# Substitutions in a minibinder against a Sphingomonas DUF2285 domain

A protein surface that mixes exposed backbone, hydrophobic side chains and charges asks a partner to satisfy hydrogen bonds and cover nonpolar patches without stranding a charge. The DUF2285 domain-containing protein from Sphingomonas presents such a site, built from strands, helices and the loops between them. All structures and binding effects described here are predictions, and none is measured.

Target sequence, possibly one domain of the full protein: MTAATPAWDARLFFDSATDPSVLACDIVGDDPEGFDLARVGCFSAVLRGDDPVEHVLLSDGLHRLRLDVRGGTVTHAPVCFRFVFDGLRKIDAPLLTLQRLVAVGRRGVLPLGLFAAERRAERWIAALRALDAREAGASQRDVAETLFGADRVRADWAGSSDYLRSQVRRMLAFGTRMRSGGWRALLAGTG

Starting binder, 65 residues: MYILYINYNGVPSDAAKGAFVQAFFFLLAIYEKQAKKGKMSEEEFLELLKQVKEAFEKFIKEKKK

Co-folded model of the target and the binder:
Amino acid sequence: MTAATPAWDARLFFDSATDPSVLACDIVGDDPEGFDLARVGCFSAVLRGDDPVEHVLLSDGLHRLRLDVRGGTVTHAPVCFRFVFDGLRKIDAPLLTLQRLVAVGRRGVLPLGLFAAERRAERWIAALRALDAREAGASQRDVAETLFGADRVRADWAGSSDYLRSQVRRMLAFGTRMRSGGWRALLAGTG
Amino acid sequence: MYILYINYNGVPSDAAKGAFVQAFFFLLAIYEKQAKKGKMSEEEFLELLKQVKEAFEKFIKEKKK
Repeated sequence: MTAATPAWDARLFFDSATDPSVLACDIVGDDPEGFDLARVGCFSAVLRGDDPVEHVLLSDGLHRLRLDVRGGTVTHAPVCFRFVFDGLRKIDAPLLTLQRLVAVGRRGVLPLGLFAAERRAERWIAALRALDAREAGASQRDVAETLFGADRVRADWAGSSDYLRSQVRRMLAFGTRMRSGGWRALLAGTG
Repeated sequence: MYILYINYNGVPSDAAKGAFVQAFFFLLAIYEKQAKKGKMSEEEFLELLKQVKEAFEKFIKEKKK
């Protein structure tokens, strides 16, 4: 079975402001004054497999920086990066990524306050927790209590409004689609 | 074999919530490319997603004290 669409072809899945270029970084040596992931004041995730590439995500919750790092690891000690850009026409996006990386490393400052992405994060978290609860045998009412609190469920679950039941059903359906590979449709922008 | 490192230490709560959503999409994008090369199975991808979920649940537990 062939994957229907690569992640970067799923333009409708990411909003227009959230498709930054991946910055290629080469580690050219250790540098005690170099880039130190441990000193960066934002969320980081590093994924490595058998290939000598570390896929790095830095995030301030609203913006994201993506690095593909070769020639070593960013997880142990400060490193000296080299950046290579080919031509001028394709440099705007990765240059912006580099400017933001420098700012995060130099200042350690993240935008604070309320973000629209927080609302999305809460829905994703709710879906993941709902799936876990259902796999453990929890009823839809139990899931609703986890998501909305027992007081709200007691008041509204059997009431005149179908809102809570609808929300639980949508979250479970979303989680089921993700477990069943429905994430491919989301990347294609049709889910 | 894949190894995922996540660090949210010292990250403000609102920023971390958004960043965990971005971590999910980060894994999806990588999975699409790696699966086409035969380098990541769906089982490996789902395990990585479970790790993000568990890290987020730990973060939420720590926030609620």

The binder pairs a short strand with target residues S44 to R48 and follows it with two helices, the first lying across the site. Each step modifies the parent sequence, meaning the best design so far, and is compared with it.

## Step 1: Y to W at position 2

Binder Y2 sits in the loop just before the strand, resting on target L47 and G49. With W in its place, the design scores above the parent sequence and replaces it.

W2 keeps both contacts and adds target R48. The larger ring probably covers this end of the target strand more fully. However, the pose also shifts and binder F25, Y31 and E32 each lose a contact, so the effect may not be purely local.

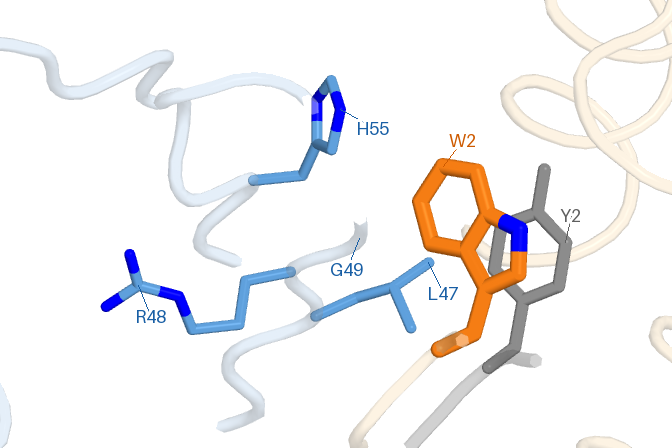
Y to W at binder position 2 beside target L47, R48, G49 and H55, with the old side chain gray, the new one orange and target residues blue. Here and below, any dashes link polar atoms that lie close in one sampled model; the text follows the consensus of the predictions, so the two can differ.

## Step 2: A to V at position 23, L to F at position 28

Both positions are in the binder's first helix, where A23 touches target F43 and L28 now has no stable partner. The pair scores about level with the parent sequence and is set aside.

V23 reaches target L57 as well as F43, and F28 meets target F14, M178 and W183. The added bulk fits, but wider hydrophobic contact brings no net predicted gain.

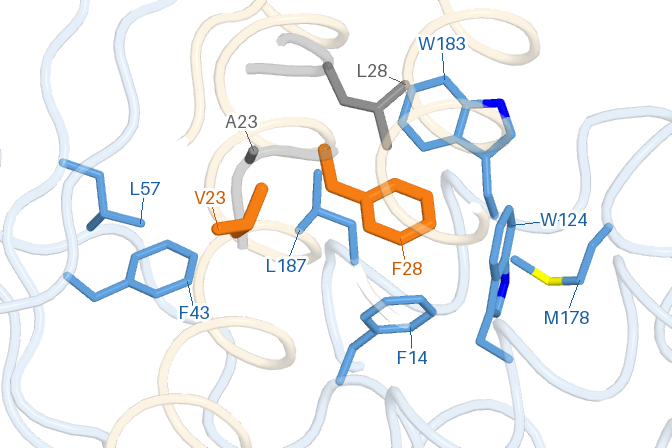
A to V at position 23 and L to F at position 28, with target F14, F43, L57, M178 and W183.

## Step 3: E to D at position 32

Binder E32, further along the same helix, makes no persistent contact with the target. Shortening it to D is computed to be unfavorable, and E stays.

D32 finds no partner either, so its contacts do not explain the result. The pose moves and binder V21 leaves target W124. One possibility is that D, a poorer helix former than E, unsettles the helix.

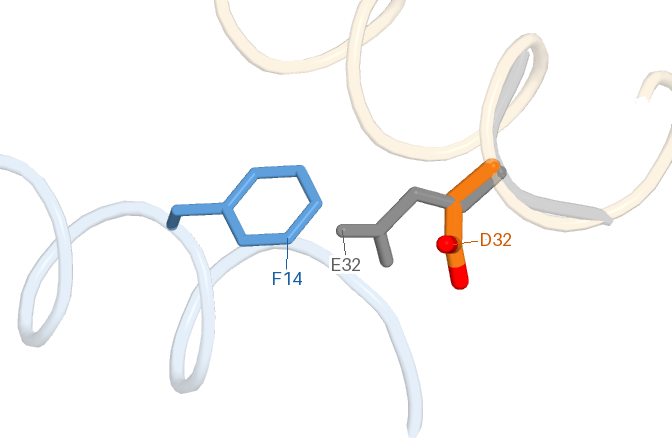
E to D at position 32 near target F14, with the old binder laid onto the new pose.

## Step 4: A to R at position 19

The methyl group of binder A19, in the first helix, lies against target F43 and S59. The R variant scores far below the parent sequence and is discarded.

R19 retains only the F43 contact. In the shifted pose, binder Q22 loses its hydrogen bond to the backbone of target L62, and binder V11 leaves target C42. A long, charged side chain probably cannot fit beside F43 without displacing the helix.

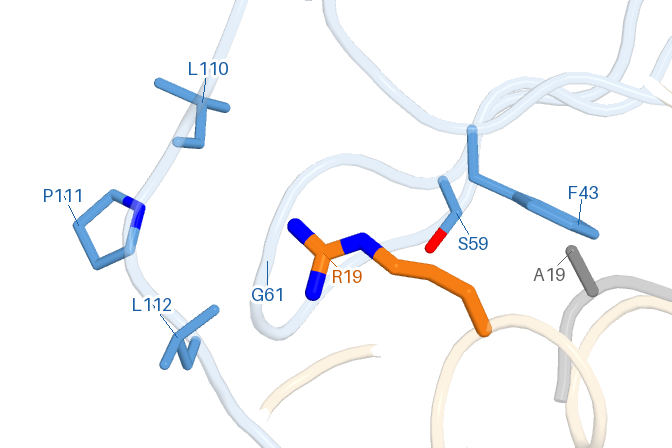
A to R at position 19, with target F43, S59, G61 and L110 to L112.

## Step 5: A to R at position 15, Q to D at position 22

In the binder's first helix, A15 only grazes target D60 and G61, while Q22 hydrogen-bonds to target S59 and the backbone of L62. Together the substitutions are computed to be favorable, and both enter the parent sequence.

The pose adjusts. R15 forms a salt bridge with target D60, hydrogen-bonds to its backbone and lies against L62. D22 gives up the L62 bond, keeps the one to S59 and forms salt bridges with target R64 and R120. Charge complementarity is a likely reason for the gain, though neither substitution can be credited alone.

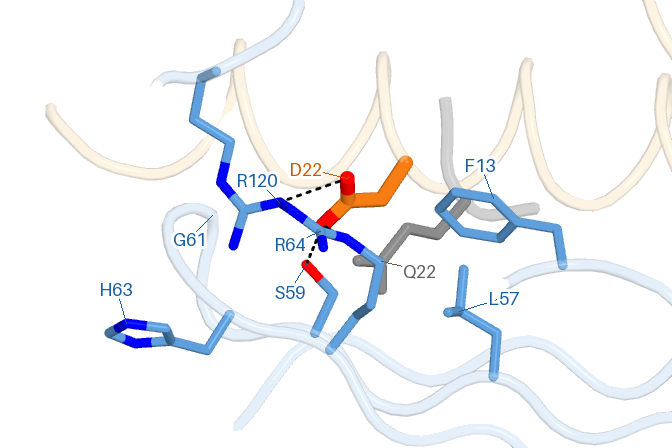
Q to D at position 22, with target S59, H63, R64 and R120.

## Step 6: L to Y at position 4

Binder L4 projects from the strand onto target L47. Placing Y here scores below the parent sequence, so L is retained.

Y4 spreads over target A45, V46 and L47, while binder F20 trades target F43 for L187. The contacts give no clear cause, but a rigid ring with a polar tip may suit this nonpolar spot less well than an aliphatic side chain.

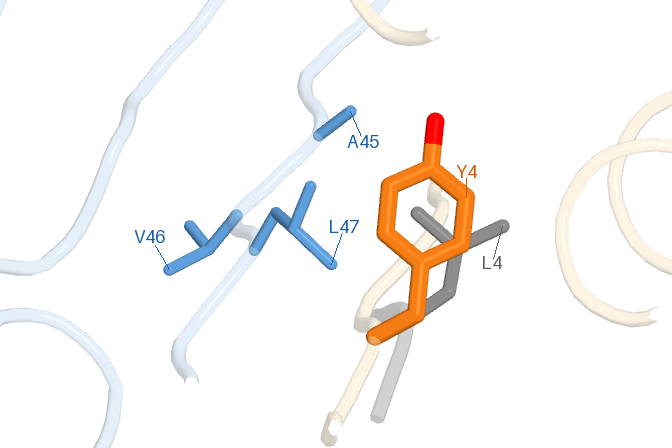
L to Y at position 4, with target A45, V46 and L47.

## Step 7: K to L at position 17, A to D at position 29

These first-helix binder residues are only loosely engaged, K17 with target E122 and A29 with target F14. The computed effect of changing both is neutral, and neither is kept.

L17 settles on target I125, and D29 forms a salt bridge with target R66. Both pairings are chemically sensible, but the cost of stripping water from the new charge may offset what they offer.

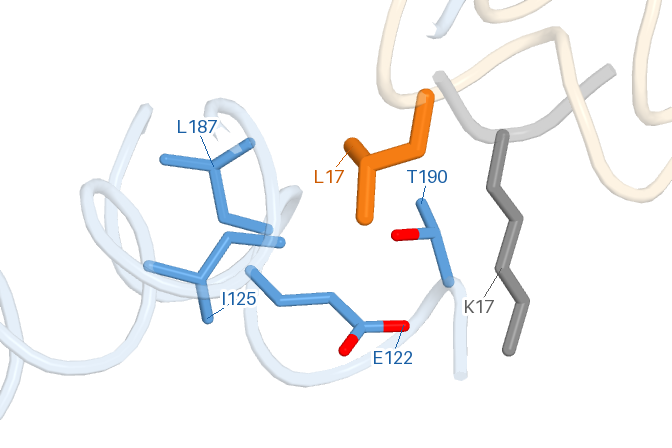
K to L at position 17, with target E122, I125, L187 and T190.

## Step 8: R to F at position 15, A to I at position 29

Binder R15 holds target D60 through a salt bridge and a hydrogen bond and also touches L62, while binder A29 skims target F14. This combination is computed to be unfavorable and is dropped.

F15 keeps only L62, and I29 rests on F14. The pose shifts, and binder M1 loses a hydrogen bond to target D50. Losing the polar links to D60 is a plausible cause, although I29 may share the responsibility.

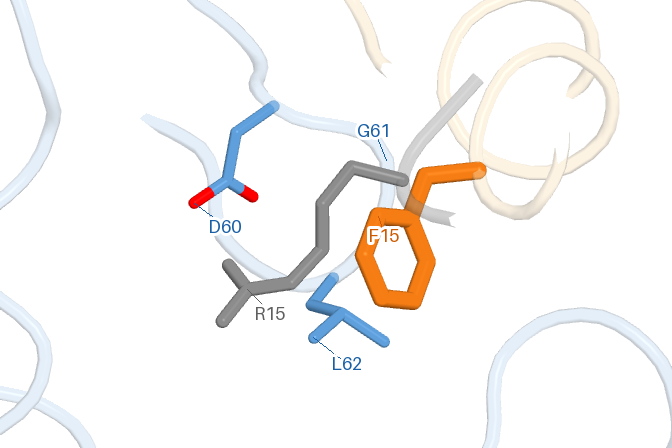
R to F at position 15, with target D60, G61 and L62.

## Step 9: L to I at position 4, F to L at position 24

Binder L4 contacts target L47 from the strand, and binder F24 reaches from the first helix to target L128, W183 and L187. The variant scores much like the parent sequence, which stands.

I4 still meets L47, consistent with an aliphatic preference there. L24 has no lasting target contact, which suggests that the F24 ring is dispensable, unless I4 compensates for its loss.

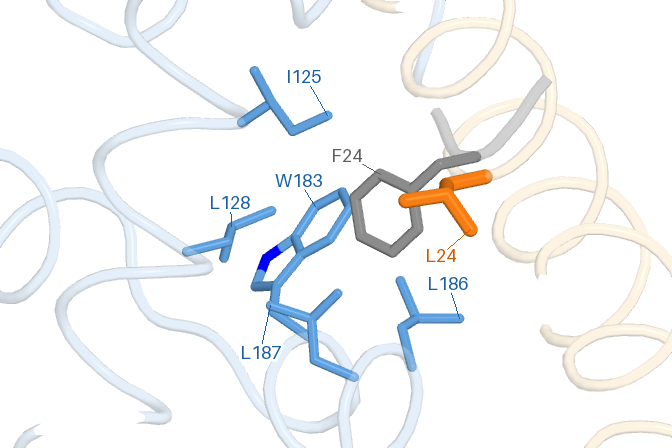
F to L at position 24, with target I125, L128, W183, L186 and L187.

## Step 10: I to Q at position 3, R to I at position 15

Binder I3 pairs with target R48 backbone to backbone, and binder R15 engages target D60 and L62. The double substitution scores below the parent sequence and is not adopted.

Q3 preserves the strand hydrogen bond, but I15 hardly reaches D60 and G61. As in step 8, a hydrophobic replacement for R15 accompanies a decline. This points to position 15, though neither step isolates it.

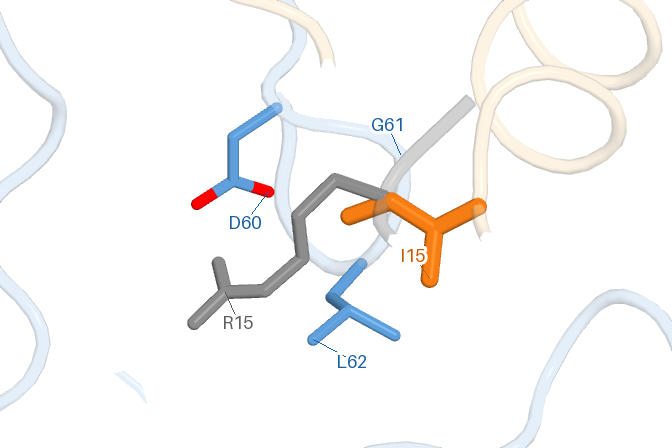
R to I at position 15, with target D60, G61 and L62.

## Step 11: N to S at position 7, K to V at position 33

Binder N7 ends the strand with a backbone hydrogen bond to target S44, and K33 in the first helix has no regular target contact. The result is computed to be essentially unchanged, and the parent sequence stays.

S7 keeps the backbone bond, V33 touches target F14, and binder N9 gains a backbone bond to target C42. Binder R15 loses its salt bridge to target D60 with no net penalty, so that bridge alone may not account for the apparent value of R15.

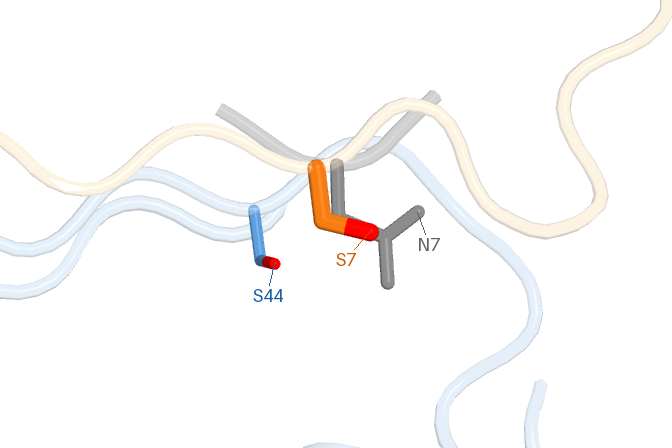
N to S at position 7, with target S44.

## Step 12: Y to I at position 5, F to V at position 25

On the binder strand, Y5 pairs with the backbone of target V46, touches V46, R48 and T75, and hydrogen-bonds to R48. Binder F25, in the first helix, rests on target F13 and W124. Shrinking both scores on a par with the parent sequence, and the pair is left behind.

I5 retains the backbone bond and T75, while V25 retains W124. Neither ring seems essential, perhaps because the strand pairing survives.

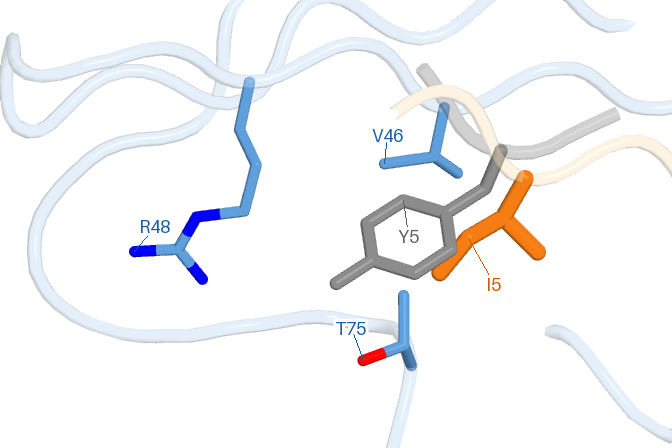
Y to I at position 5, with target V46, R48 and T75.

## Step 13: A to V at position 19

In the current parent sequence, binder A19 touches target F43. V is computed to make little difference, so A remains.

V19 contacts target F43 and S59, and binder N9 gains hydrogen bonds to the backbone of target V40 and C42. Set beside step 4, this suggests room for a small nonpolar side chain but not a long, charged one.

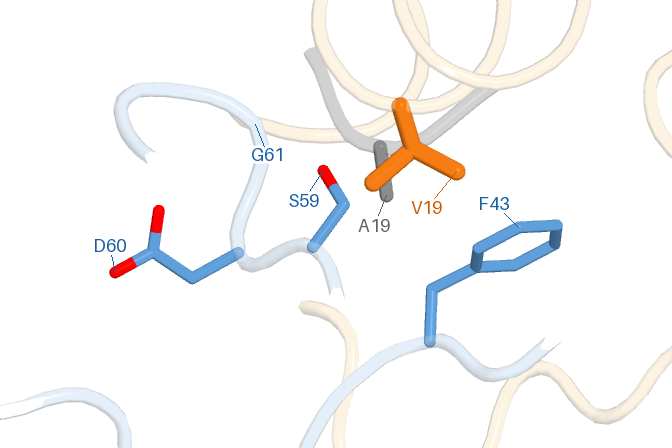
A to V at position 19, with target F43, S59, D60 and G61.

## Step 14: F to I at position 25

Binder F25 lies against the target's aromatic F13 and W124. The I variant scores about the same as the parent sequence and is not carried forward.

I25 touches target F14, R120 and W124. Since F, V and I all reach W124, hydrophobic character probably matters more here than aromaticity.

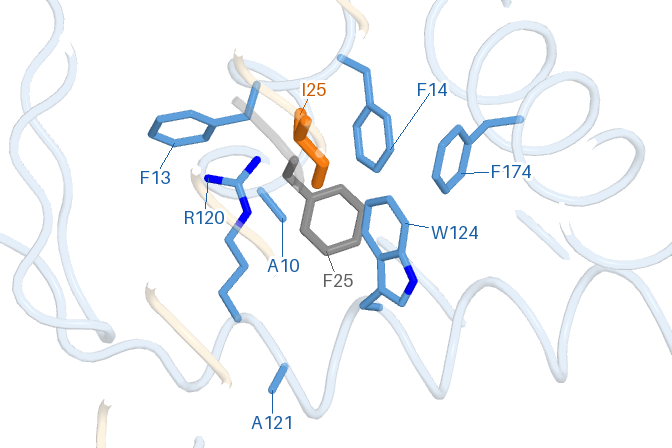
F to I at position 25, with target F13, F14, R120 and W124.

## Step 15: Y to F at position 8, V to L at position 11

Binder Y8 and V11 both touch target F43 from the loop after the strand. Changing them together is computed to be neutral, leaving the parent sequence in place.

The pose shifts, but both new residues stay on F43, and L11 also reaches target D60. Nonpolar cover of F43 appears sufficient without the Y8 hydroxyl.

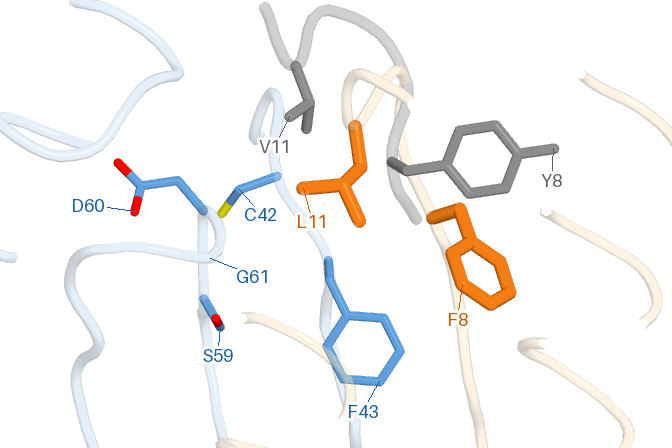
Y to F at position 8 and V to L at position 11, with target C42, F43, S59 and D60.

## Step 16: L to I at position 46

Binder L46, in the second helix, has no consistent contact with the target. Its isomer scores alongside the parent sequence and is not retained.

I46 is equally detached, as might be expected for so conservative a change. Binder V21 loses contact with target A121 at no evident cost.

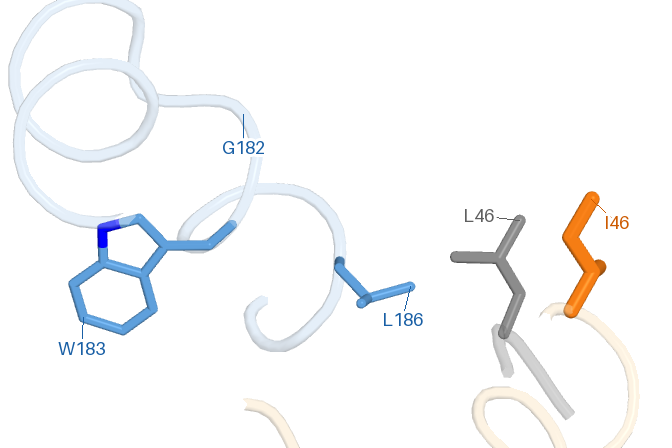
L to I at position 46, with target G182, W183 and L186.

## Step 17: I to T at position 6

Binder I6 points from the strand toward target F43. With T, the computed outcome is much the same, and I is kept.

T6 still touches F43, although binder R15, F20 and K39 each lose a contact. T is β-branched like I, which probably lets it serve in the strand despite its hydroxyl.

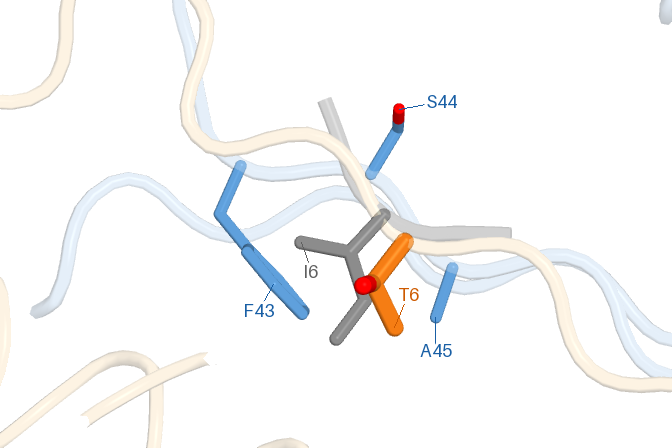
I to T at position 6, with target F43, S44 and A45.

## The resulting design and what the target asks for

The best design comes from step 5 and carries Y to W at position 2, A to R at position 15 and Q to D at position 22. It scores far above the starting binder, and its interface is predicted with confidence.

Final sequence: MWILYINYNGVPSDRAKGAFVDAFFFLLAIYEKQAKKGKMSEEEFLELLKQVKEAFEKFIKEKKK

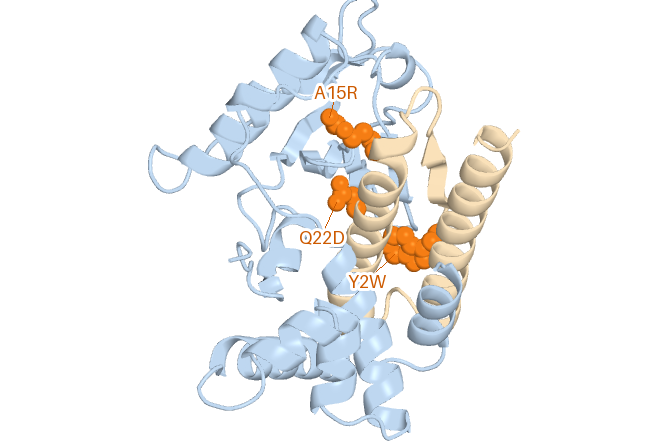
The final complex, with the target pale blue, the binder pale orange and side chains that differ from the start as orange spheres.

The predictions favor a binder strand whose positions 3, 5 and 7 pair with the backbone of target R48, V46 and S44, with some freedom in their side chains. Beside it, they favor W at binder position 2 and an aliphatic residue at position 4, both against target L47.

Target F43 is covered by binder positions 6, 8, 11, 19, 20 and 23, which are mostly nonpolar, and position 19 is best kept small. Binder F26 and I30 sit over target L47 and H55, although neither is varied here. Positions 24 and 25 add hydrophobic contact on the target's helices but appear to tolerate smaller side chains.

Among the charges, the predictions favor the combination of binder R15, facing target D60, and binder D22, facing target R64 and R120. They argue most strongly against R at position 19, also against Y at position 4 and D at position 32, and more tentatively against hydrophobic replacements for R15. Extra contacts alone often leave predicted binding no better.